# Fitting an antibody to a helical face of a Shewanella protein

How can one binder cover a surface where leucine, isoleucine and phenylalanine lie among arginine, glutamate and glutamine? Burying nonpolar groups is favorable, but burying polar ones is costly unless they find partners. That is the problem an antibody Fv faces on the helices of this Shewanella tetratricopeptide repeat protein.

Target, possibly a single domain: MNMIKSFVNTAHLYRLGHEAEASVALRQCIDEMEKNYPEVIKRPTFGQIISPMLQAQERQDWLALADYLEYELPQLF

Starting Fv: VH: EVQLVESGGGLVQPGGSLRLSCAASGFAFLLYRMNWVRQAPGKGLEWVGEIKPEFYGYTTHYAESVKGRFTISRDDSKNSLYLQMNSLKTEDTAVYYCARNQGDLIPIPGSGYGMDPWGQGTTVTVSS VL: DIVMTQTPLSLSVTPGQPASISCKSSQSLVKSNGITLLNWVLQKPGQSPQRLIYEATNLASGVPDRFSGSGSGTDFTLKISRVEAEDVGVYYCMQLYGLPTFGQGTKLEIK

Folding the sequences together gives this model.
């Protein structure tokens, strides 16, 4: 529940062009998942979503990254 | 409790082979670059090699001293890192550490670039 | 490979006194985004290495504030404002700009 709101808020920051602030929020999302949702990060479906999401970040495709955060990553919760 | 635990060290003759394992827990292992670093008795730290996550194609890099003899692999489903050592030489005698590279996955200020954590090490002795 | 040169290689310090360790790299460690990829690592006797300083100046979690890092480009310094008995060990600088390399290490001992 809190995680989905955090993903969506992070996605909105990317869409607004606030990439530095959005990247801080994204790291906080990753940290929270590692700390409090170990069962989610162990699922094969986590890797299937997170890997292409981080590839989008690598190529600086901020809108694709936001789509993963808003529409794909929440499906794990 | 982020943790790395190495195993598989032992005594082996020159020319022999040995496979080291590193078991990871407490973090999303599949997201991180992983490293092997060794320390010969009475000597400093020497980087051995790295393996990148799947989304970088599991690309590996090695120090010149081990290239062609050592192979790094990982199994993300088991949260495990491996070092296959072939054609071992006496100068490969060392304590072998695995280490997580905590850098550049998400490039933000204060992300903690560097190797953290390190395992406790496993000892490899190459002697006739 | 990027060569990392530490001085001194050995340091003997009276408890409570400051200590300073220098590290020089054979090329700049500053990435285009301004981040300096220089770490300081401590290996206490009988223990595995532990991170002290990342990005040249930032203290890792749990590291006492008597430790500080400074420098830019190619010249870096680790300082301990007041050496304590628990600070004994070997200090390494390490770069992550290219394929990782370490300095030779500086052994810190208590007089």
């Amino acid at each position: 529940m809190n995680m989905i709101k955090s993903f969506v808020n992070t996605a909105h920051l990317y869409r607004l062009g606030h990439e530095a602030e959005a990247s801080v929020a994204l790291r906080q999302c990753i940290d929270e998942m590692e700390k409090n949702y170990p069962e989610v990060i162990k699922r094969p479906t986590f890797g299937q979503i997170i890997s292409p999401m981080l590839q989008a970040q690598e190529r600086q495709d901020w809108l694709a990254l936001a789509d993963y955060l808003e529409y794909e990553l929440p499906q794990l919760f | 409790e982020v943790q790395l635990v190495e195993s598989g060290g032992g005594l082996v003759q020159p020319g022999g082979s040995l496979r080291l394992s590193c078991a990871a827990s407490g973090f999303a292992f599949l997201l991180y670059r992983m490293n092997w670093v060794r320390q010969a008795p009475g000597k400093g730290l020497e980087w051995v090699g790295e393996i990148k996550p799947e989304f970088y194609g599991y690309t590996t890099h090695y120090a010149e001293s081990v290239k062609g003899r050592f192979t790094i692999s990982r199994d993300d489903s088991k949260n495990s890192l491996y070092l296959q050592m072939n054609s071992l030489k006496t100068e490969d005698t060392a304590v072998y550490y695995c280490a997580r590279n905590q850098g550049d996955l998400i490039p933000i200020p204060g992300s903690g670039y560097g190797m953290d954590p390190w395992g406790q090490g496993t000892t490899v002795t190459v002697s006739s | 490979d990027i060569v990392m040169t530490q001085t001194p290689l050995s340091l003997s310090v009276t408890p409570g006194q400051p200590a300073s360790i220098s590290c020089k790299s054979s090329q700049s460690l500053v990435k285009s985004n301004g981040i300096t990829l220089l770490n300081w690592v401590l290996q206490k006797p009988g223990q595995s290495p532990q991170r002290l300083i990342y990005e040249a100046t930032n203290l890792a979690s749990g590291v006492p504030d008597r430790f500080s890092g400074s420098g830019s480009g190619t010249d870096f310094t680790l300082k301990i404002s007041r050496v304590e008995a628990e600070d004994v060990g070997v200090y390494y600088c390490m770069q992550l700009y290219g394929l990782p390399t370490f300095g030779q290490g500086t052994k810190l001992e208590i007089k």

The structures here are modeled, so every effect on binding is a prediction rather than a measurement. Numbering is sequential along each chain. Antibody residues carry their chain name, VH or VL, and unprefixed residues belong to the target. Each step modifies the parent sequence, the best design up to that point.

## CDR-H3 and CDR-H1 around R27 and E34

What does VH P107T do? The model finds binding about as likely as before, and proline stays. This CDR-H3 proline rests against Q57, whereas threonine rests against R27, apparently an even trade.

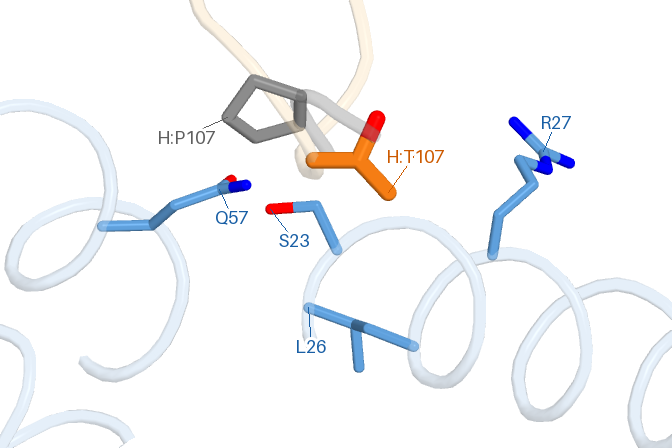
VH P107T near S23, L26, R27 and Q57, with the old binder laid onto the new pose, the old side chain gray, the new one orange and target residues blue. These views use one predicted model apiece and draw its polar contacts as dashes; only those that persist from model to model count as bonds in the text.

How does VH Y32R fare in CDR-H1? It is less likely to bind, by the model, and is set aside. Tyrosine hydrogen-bonds to both R27 and E34, while the arginine variant cannot be placed reliably. Arginine could pair with E34, but R27 may repel it.

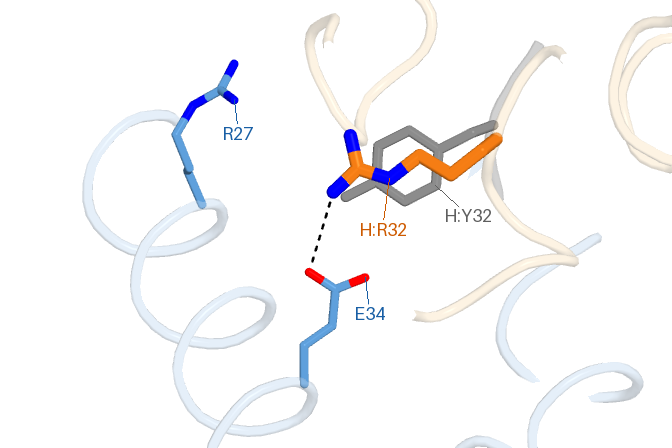
VH Y32R beside R27 and E34.

What about VH A28R, in the same loop? Predicted binding becomes far less likely, so alanine remains. It lies against E34 and I41, with its backbone hydrogen-bonded to E34. The variant's position is uncertain, but a long, charged side chain plausibly obstructs this close approach.

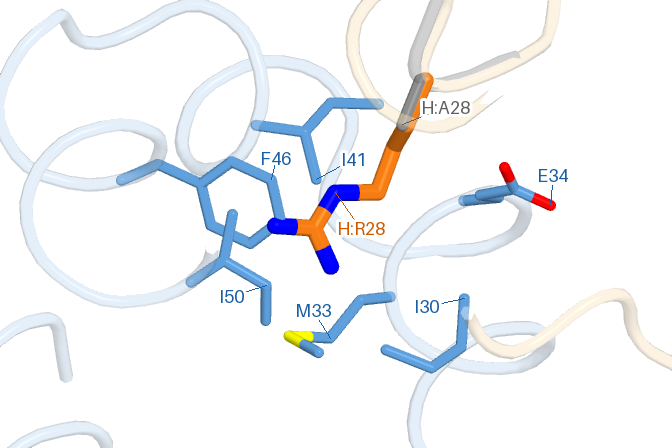
VH A28R laid onto the earlier pose, near E34, I41 and F46.

What follows from VH Y32W? The model rates it less likely to bind, and the parent sequence stands. No dependable structure shows where tryptophan goes. Its larger ring system probably cannot reproduce the geometry of tyrosine's hydrogen bonds to R27 and E34.

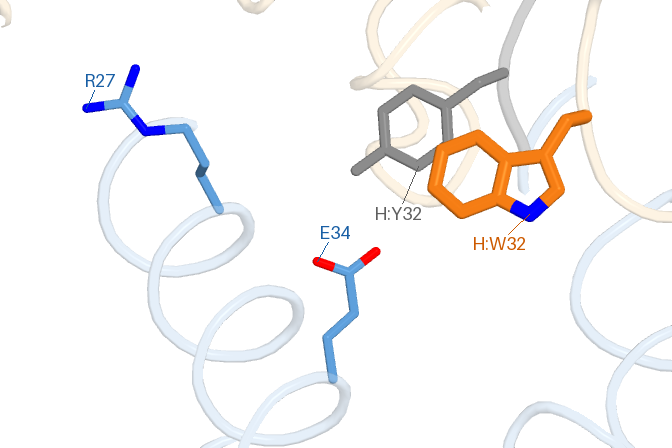
VH Y32W with R27 and E34.

And VH Y32F? This variant is far less likely to bind, by the model, and is dropped. Its contacts are unresolved, but the only chemical difference is the missing hydroxyl. That points to the hydrogen bonds with R27 and E34 as a major part of tyrosine's contribution.

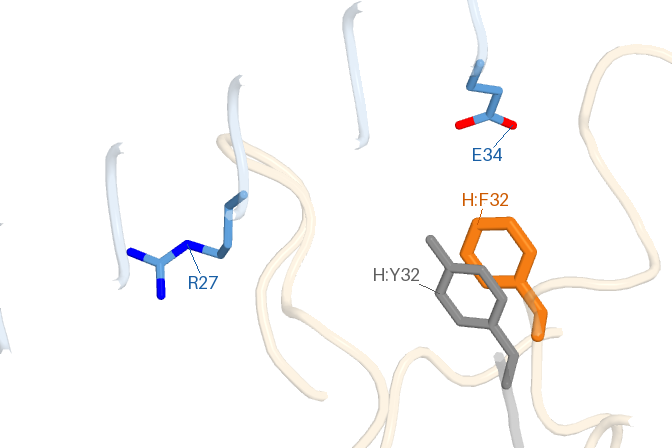
VH Y32F next to R27 and E34.

## The VH loops across the helical face

What happens with VH Y32K/F55S? Binding is less likely in the model, and neither substitution is kept. Besides replacing the tyrosine, the pair removes a CDR-H2 ring that covers S51, L54 and Q55, at a position whose backbone hydrogen-bonds to Q55. With two changes and no trustworthy pose, the cost cannot be divided between them.

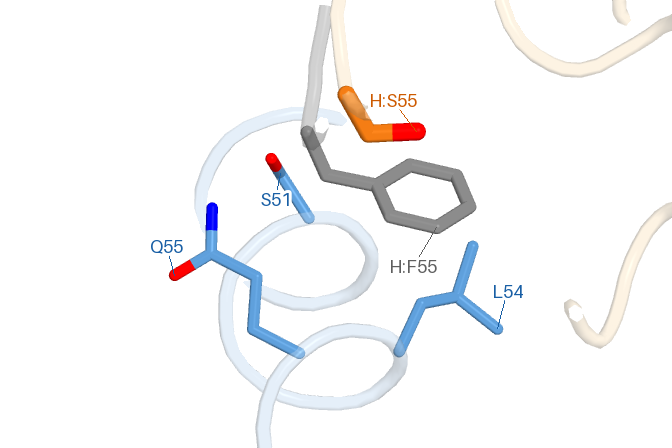
VH F55S beside S51, L54 and Q55.

How does VH L105G compare? By the model it is less likely to bind, so leucine stays. This CDR-H3 residue only grazes R27, L54 and Q57, and the variant has no settled placement, so contacts explain little. Glycine may make the loop too flexible.

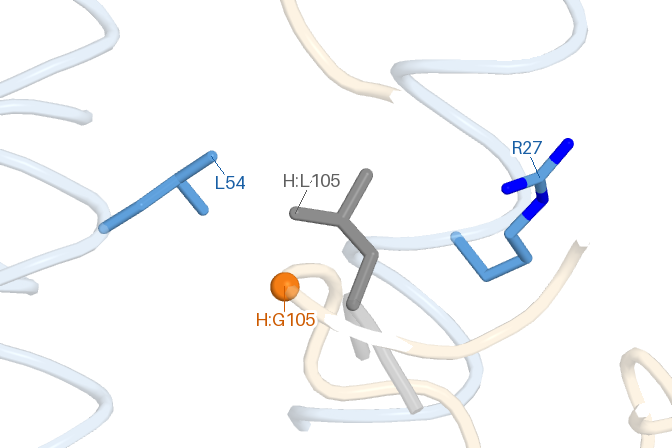
VH L105G near R27 and L54.

What is the effect of VH A28N/I106W? The pair lowers the predicted likelihood of binding and is discarded. In the parent sequence, VH A28 meets E34 and I41, and VH I106 in CDR-H3 meets L26 and R27. Either larger replacement could crowd its site, though the modeled complex is too uncertain to tell.

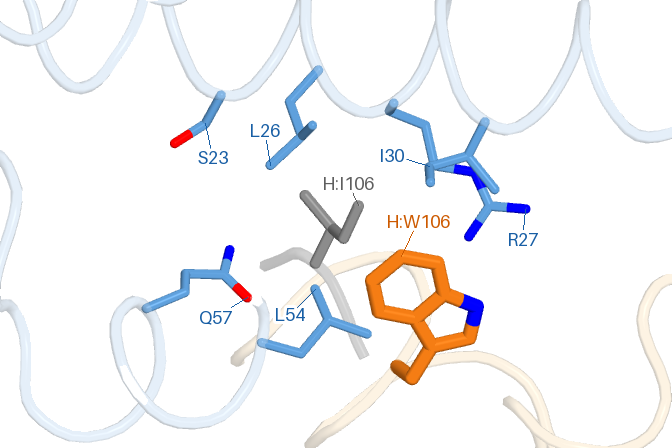
VH I106W laid onto the earlier pose, among S23, L26, R27, I30, L54 and Q57.

Where does VH A28S rank? The model makes it less likely to bind than the parent sequence, which is retained. Serine adds only a hydroxyl, so bulk may not be the whole issue. Without a reliable pose, one can only infer that a polar group suits the neighborhood of I41 less well than a methyl does.

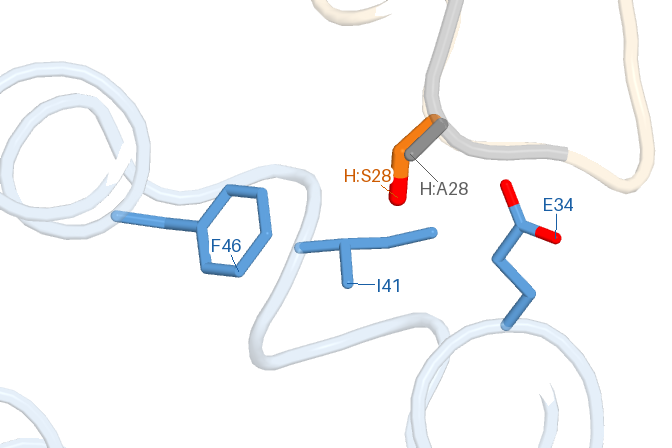
VH A28S laid onto the earlier pose, with E34, I41 and F46.

What does VH I108D bring to CDR-H3? Predicted binding is essentially unchanged, and isoleucine is kept. It touches S23, V24 and R27, whereas aspartate only brushes R27. Meanwhile VH L30 gains contact with I50 and VH L31 with I30, which may offset the lost packing.

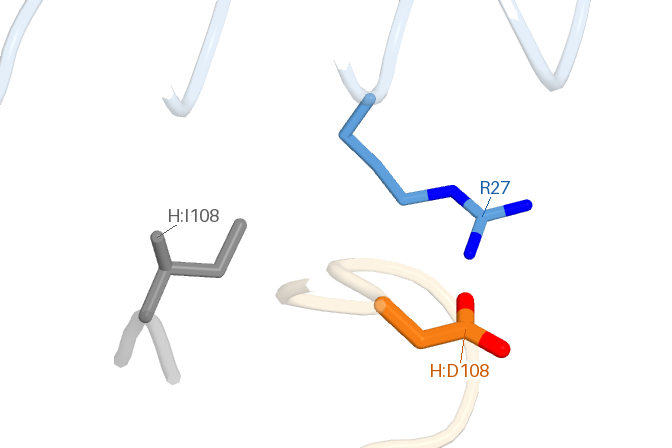
VH I108D near R27, with the old binder laid onto the new pose.

How does CDR-H2 respond to VH F55Y? The variant is more likely to bind, by the model, and becomes the parent sequence. Tyrosine still lies against L54 and Q55, but lacks phenylalanine's contact with S51 and its backbone hydrogen bond to Q55. These contacts do not explain the gain, although a polar tip may suit this partly polar patch.

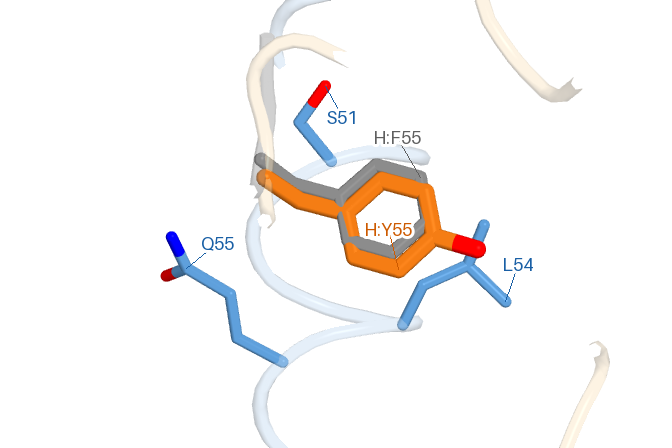
VH F55Y with S51, L54 and Q55.

## The helix bearing R27 and E34

What does VH Y32H do in this background? It leaves the Fv less likely to bind in the model and is not carried forward. Tyrosine here both touches E34 and hydrogen-bonds to it. The variant cannot be positioned with confidence, but histidine, though able to form hydrogen bonds, may be too short to make this one.

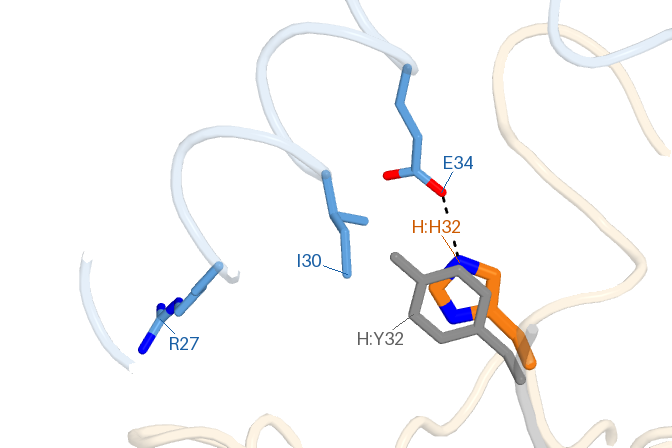
VH Y32H near R27, I30 and E34.

What comes of VH S111Y in CDR-H3? The model judges binding more likely, and the substitution joins the parent sequence. Serine has no consistent contact with the target, while tyrosine reaches R27. Aromatic rings pack well against arginine, which may outweigh the accompanying loss of contact between VH P107 and Q57.

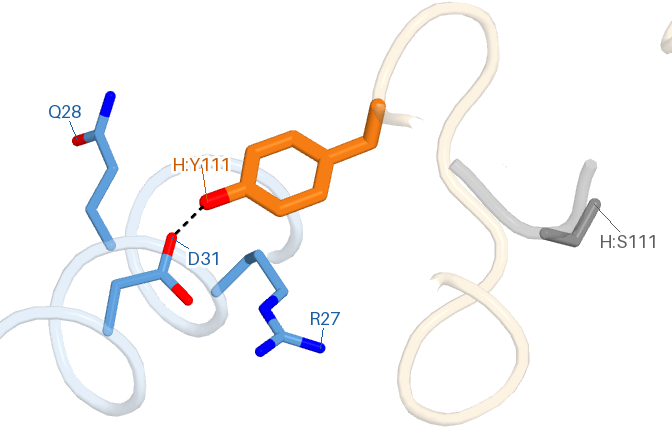
VH S111Y near R27, Q28 and D31, with the old binder laid onto the new pose.

## The stretch from I50 to E58

How does VH Y56K fare in CDR-H2? It is far more likely to bind, by the model, and is adopted. Tyrosine touches E58 and hydrogen-bonds to it; lysine keeps the packing and forms a salt bridge. Charge pairing is the simplest explanation, but neighbors also shift. VH Y55 trades Q55 for E58, VH I106 reaches L54, and the backbone of VH L105 gains a hydrogen bond to R27.

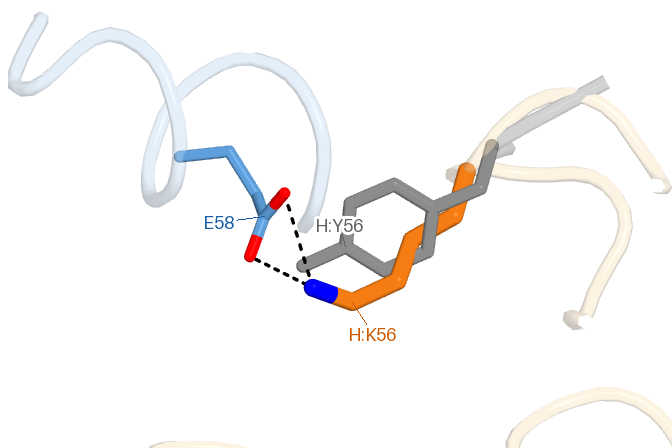
VH Y56K beside E58.

What happens in CDR-H1 with VH L31I/R33T? Binding becomes more likely in the model, and both enter the parent sequence. Isoleucine keeps leucine's contact with I50 and adds L54, while neither residue at VH 33 steadily engages the target. Elsewhere, VH A28 gains F46, VH L30 gains G47 and VH Y55 regains Q55. Broader packing may explain the result, but neither substitution can be credited alone.

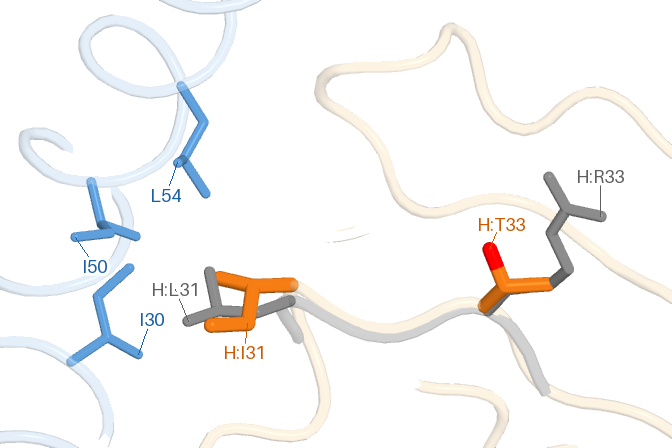
VH L31I/R33T with I30, I50 and L54.

What does VH Y55R change? By the model, the Fv is about equally likely to bind, so tyrosine stays. Tyrosine now covers S51, L54, Q55 and E58. Arginine gives up S51 but adds a salt bridge to E58 and a backbone hydrogen bond to Q55. Since VH K56 already pairs with E58, another positive charge may add little.

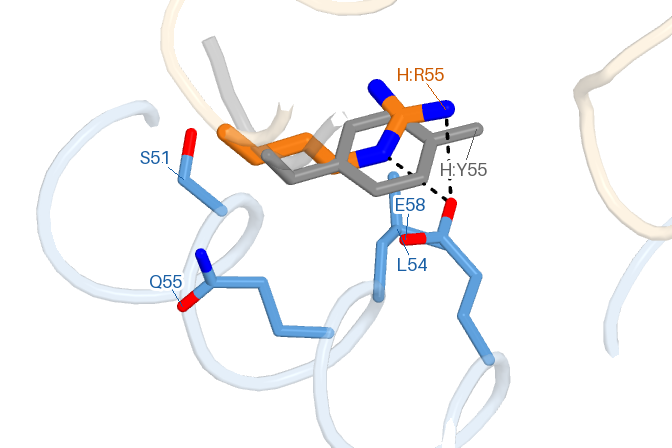
VH Y55R among S51, L54, Q55 and E58.

## The whole interface

The best design of the series carries VH L31I/R33T/F55Y/Y56K/S111Y, with VL unchanged. By the model, it is far more likely to bind than the starting Fv, and its interface is predicted with confidence.

Its sequence: VH: EVQLVESGGGLVQPGGSLRLSCAASGFAFLIYTMNWVRQAPGKGLEWVGEIKPEYKGYTTHYAESVKGRFTISRDDSKNSLYLQMNSLKTEDTAVYYCARNQGDLIPIPGYGYGMDPWGQGTTVTVSS VL: DIVMTQTPLSLSVTPGQPASISCKSSQSLVKSNGITLLNWVLQKPGQSPQRLIYEATNLASGVPDRFSGSGSGTDFTLKISRVEAEDVGVYYCMQLYGLPTFGQGTKLEIK

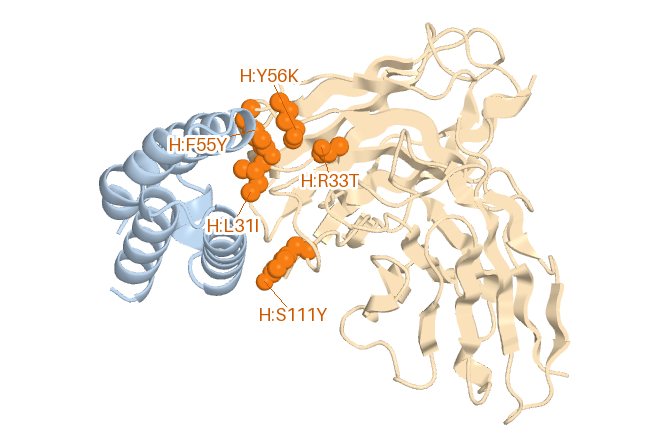
The final complex, with the target pale blue, the binder pale orange and side chains that differ from the start as orange spheres.

Near E34, the predictions favor a small nonpolar alanine at VH 28 and a hydrogen-bonding tyrosine at VH 32. Aliphatic side chains at VH 30, 31, 105 and 106 cover the nonpolar surface formed by L26, F46, I50 and L54.

At E58, they favor a positive partner, lysine at VH 56, beside a large residue with a polar tip at VH 55, where tyrosine and arginine do about equally well. At R27, they favor tyrosine at VH 111, which in the final model also touches V24 and hydrogen-bonds to Q28. VH Q102, VH L105 and VH Y113 help surround that arginine.

There is some freedom at VH 107 and 108, which tolerate threonine and aspartate respectively. The predictions argue against larger or polar residues at VH 28, glycine at VH 105, and every tested replacement of VH Y32, especially phenylalanine, which keeps the ring but lacks the hydroxyl.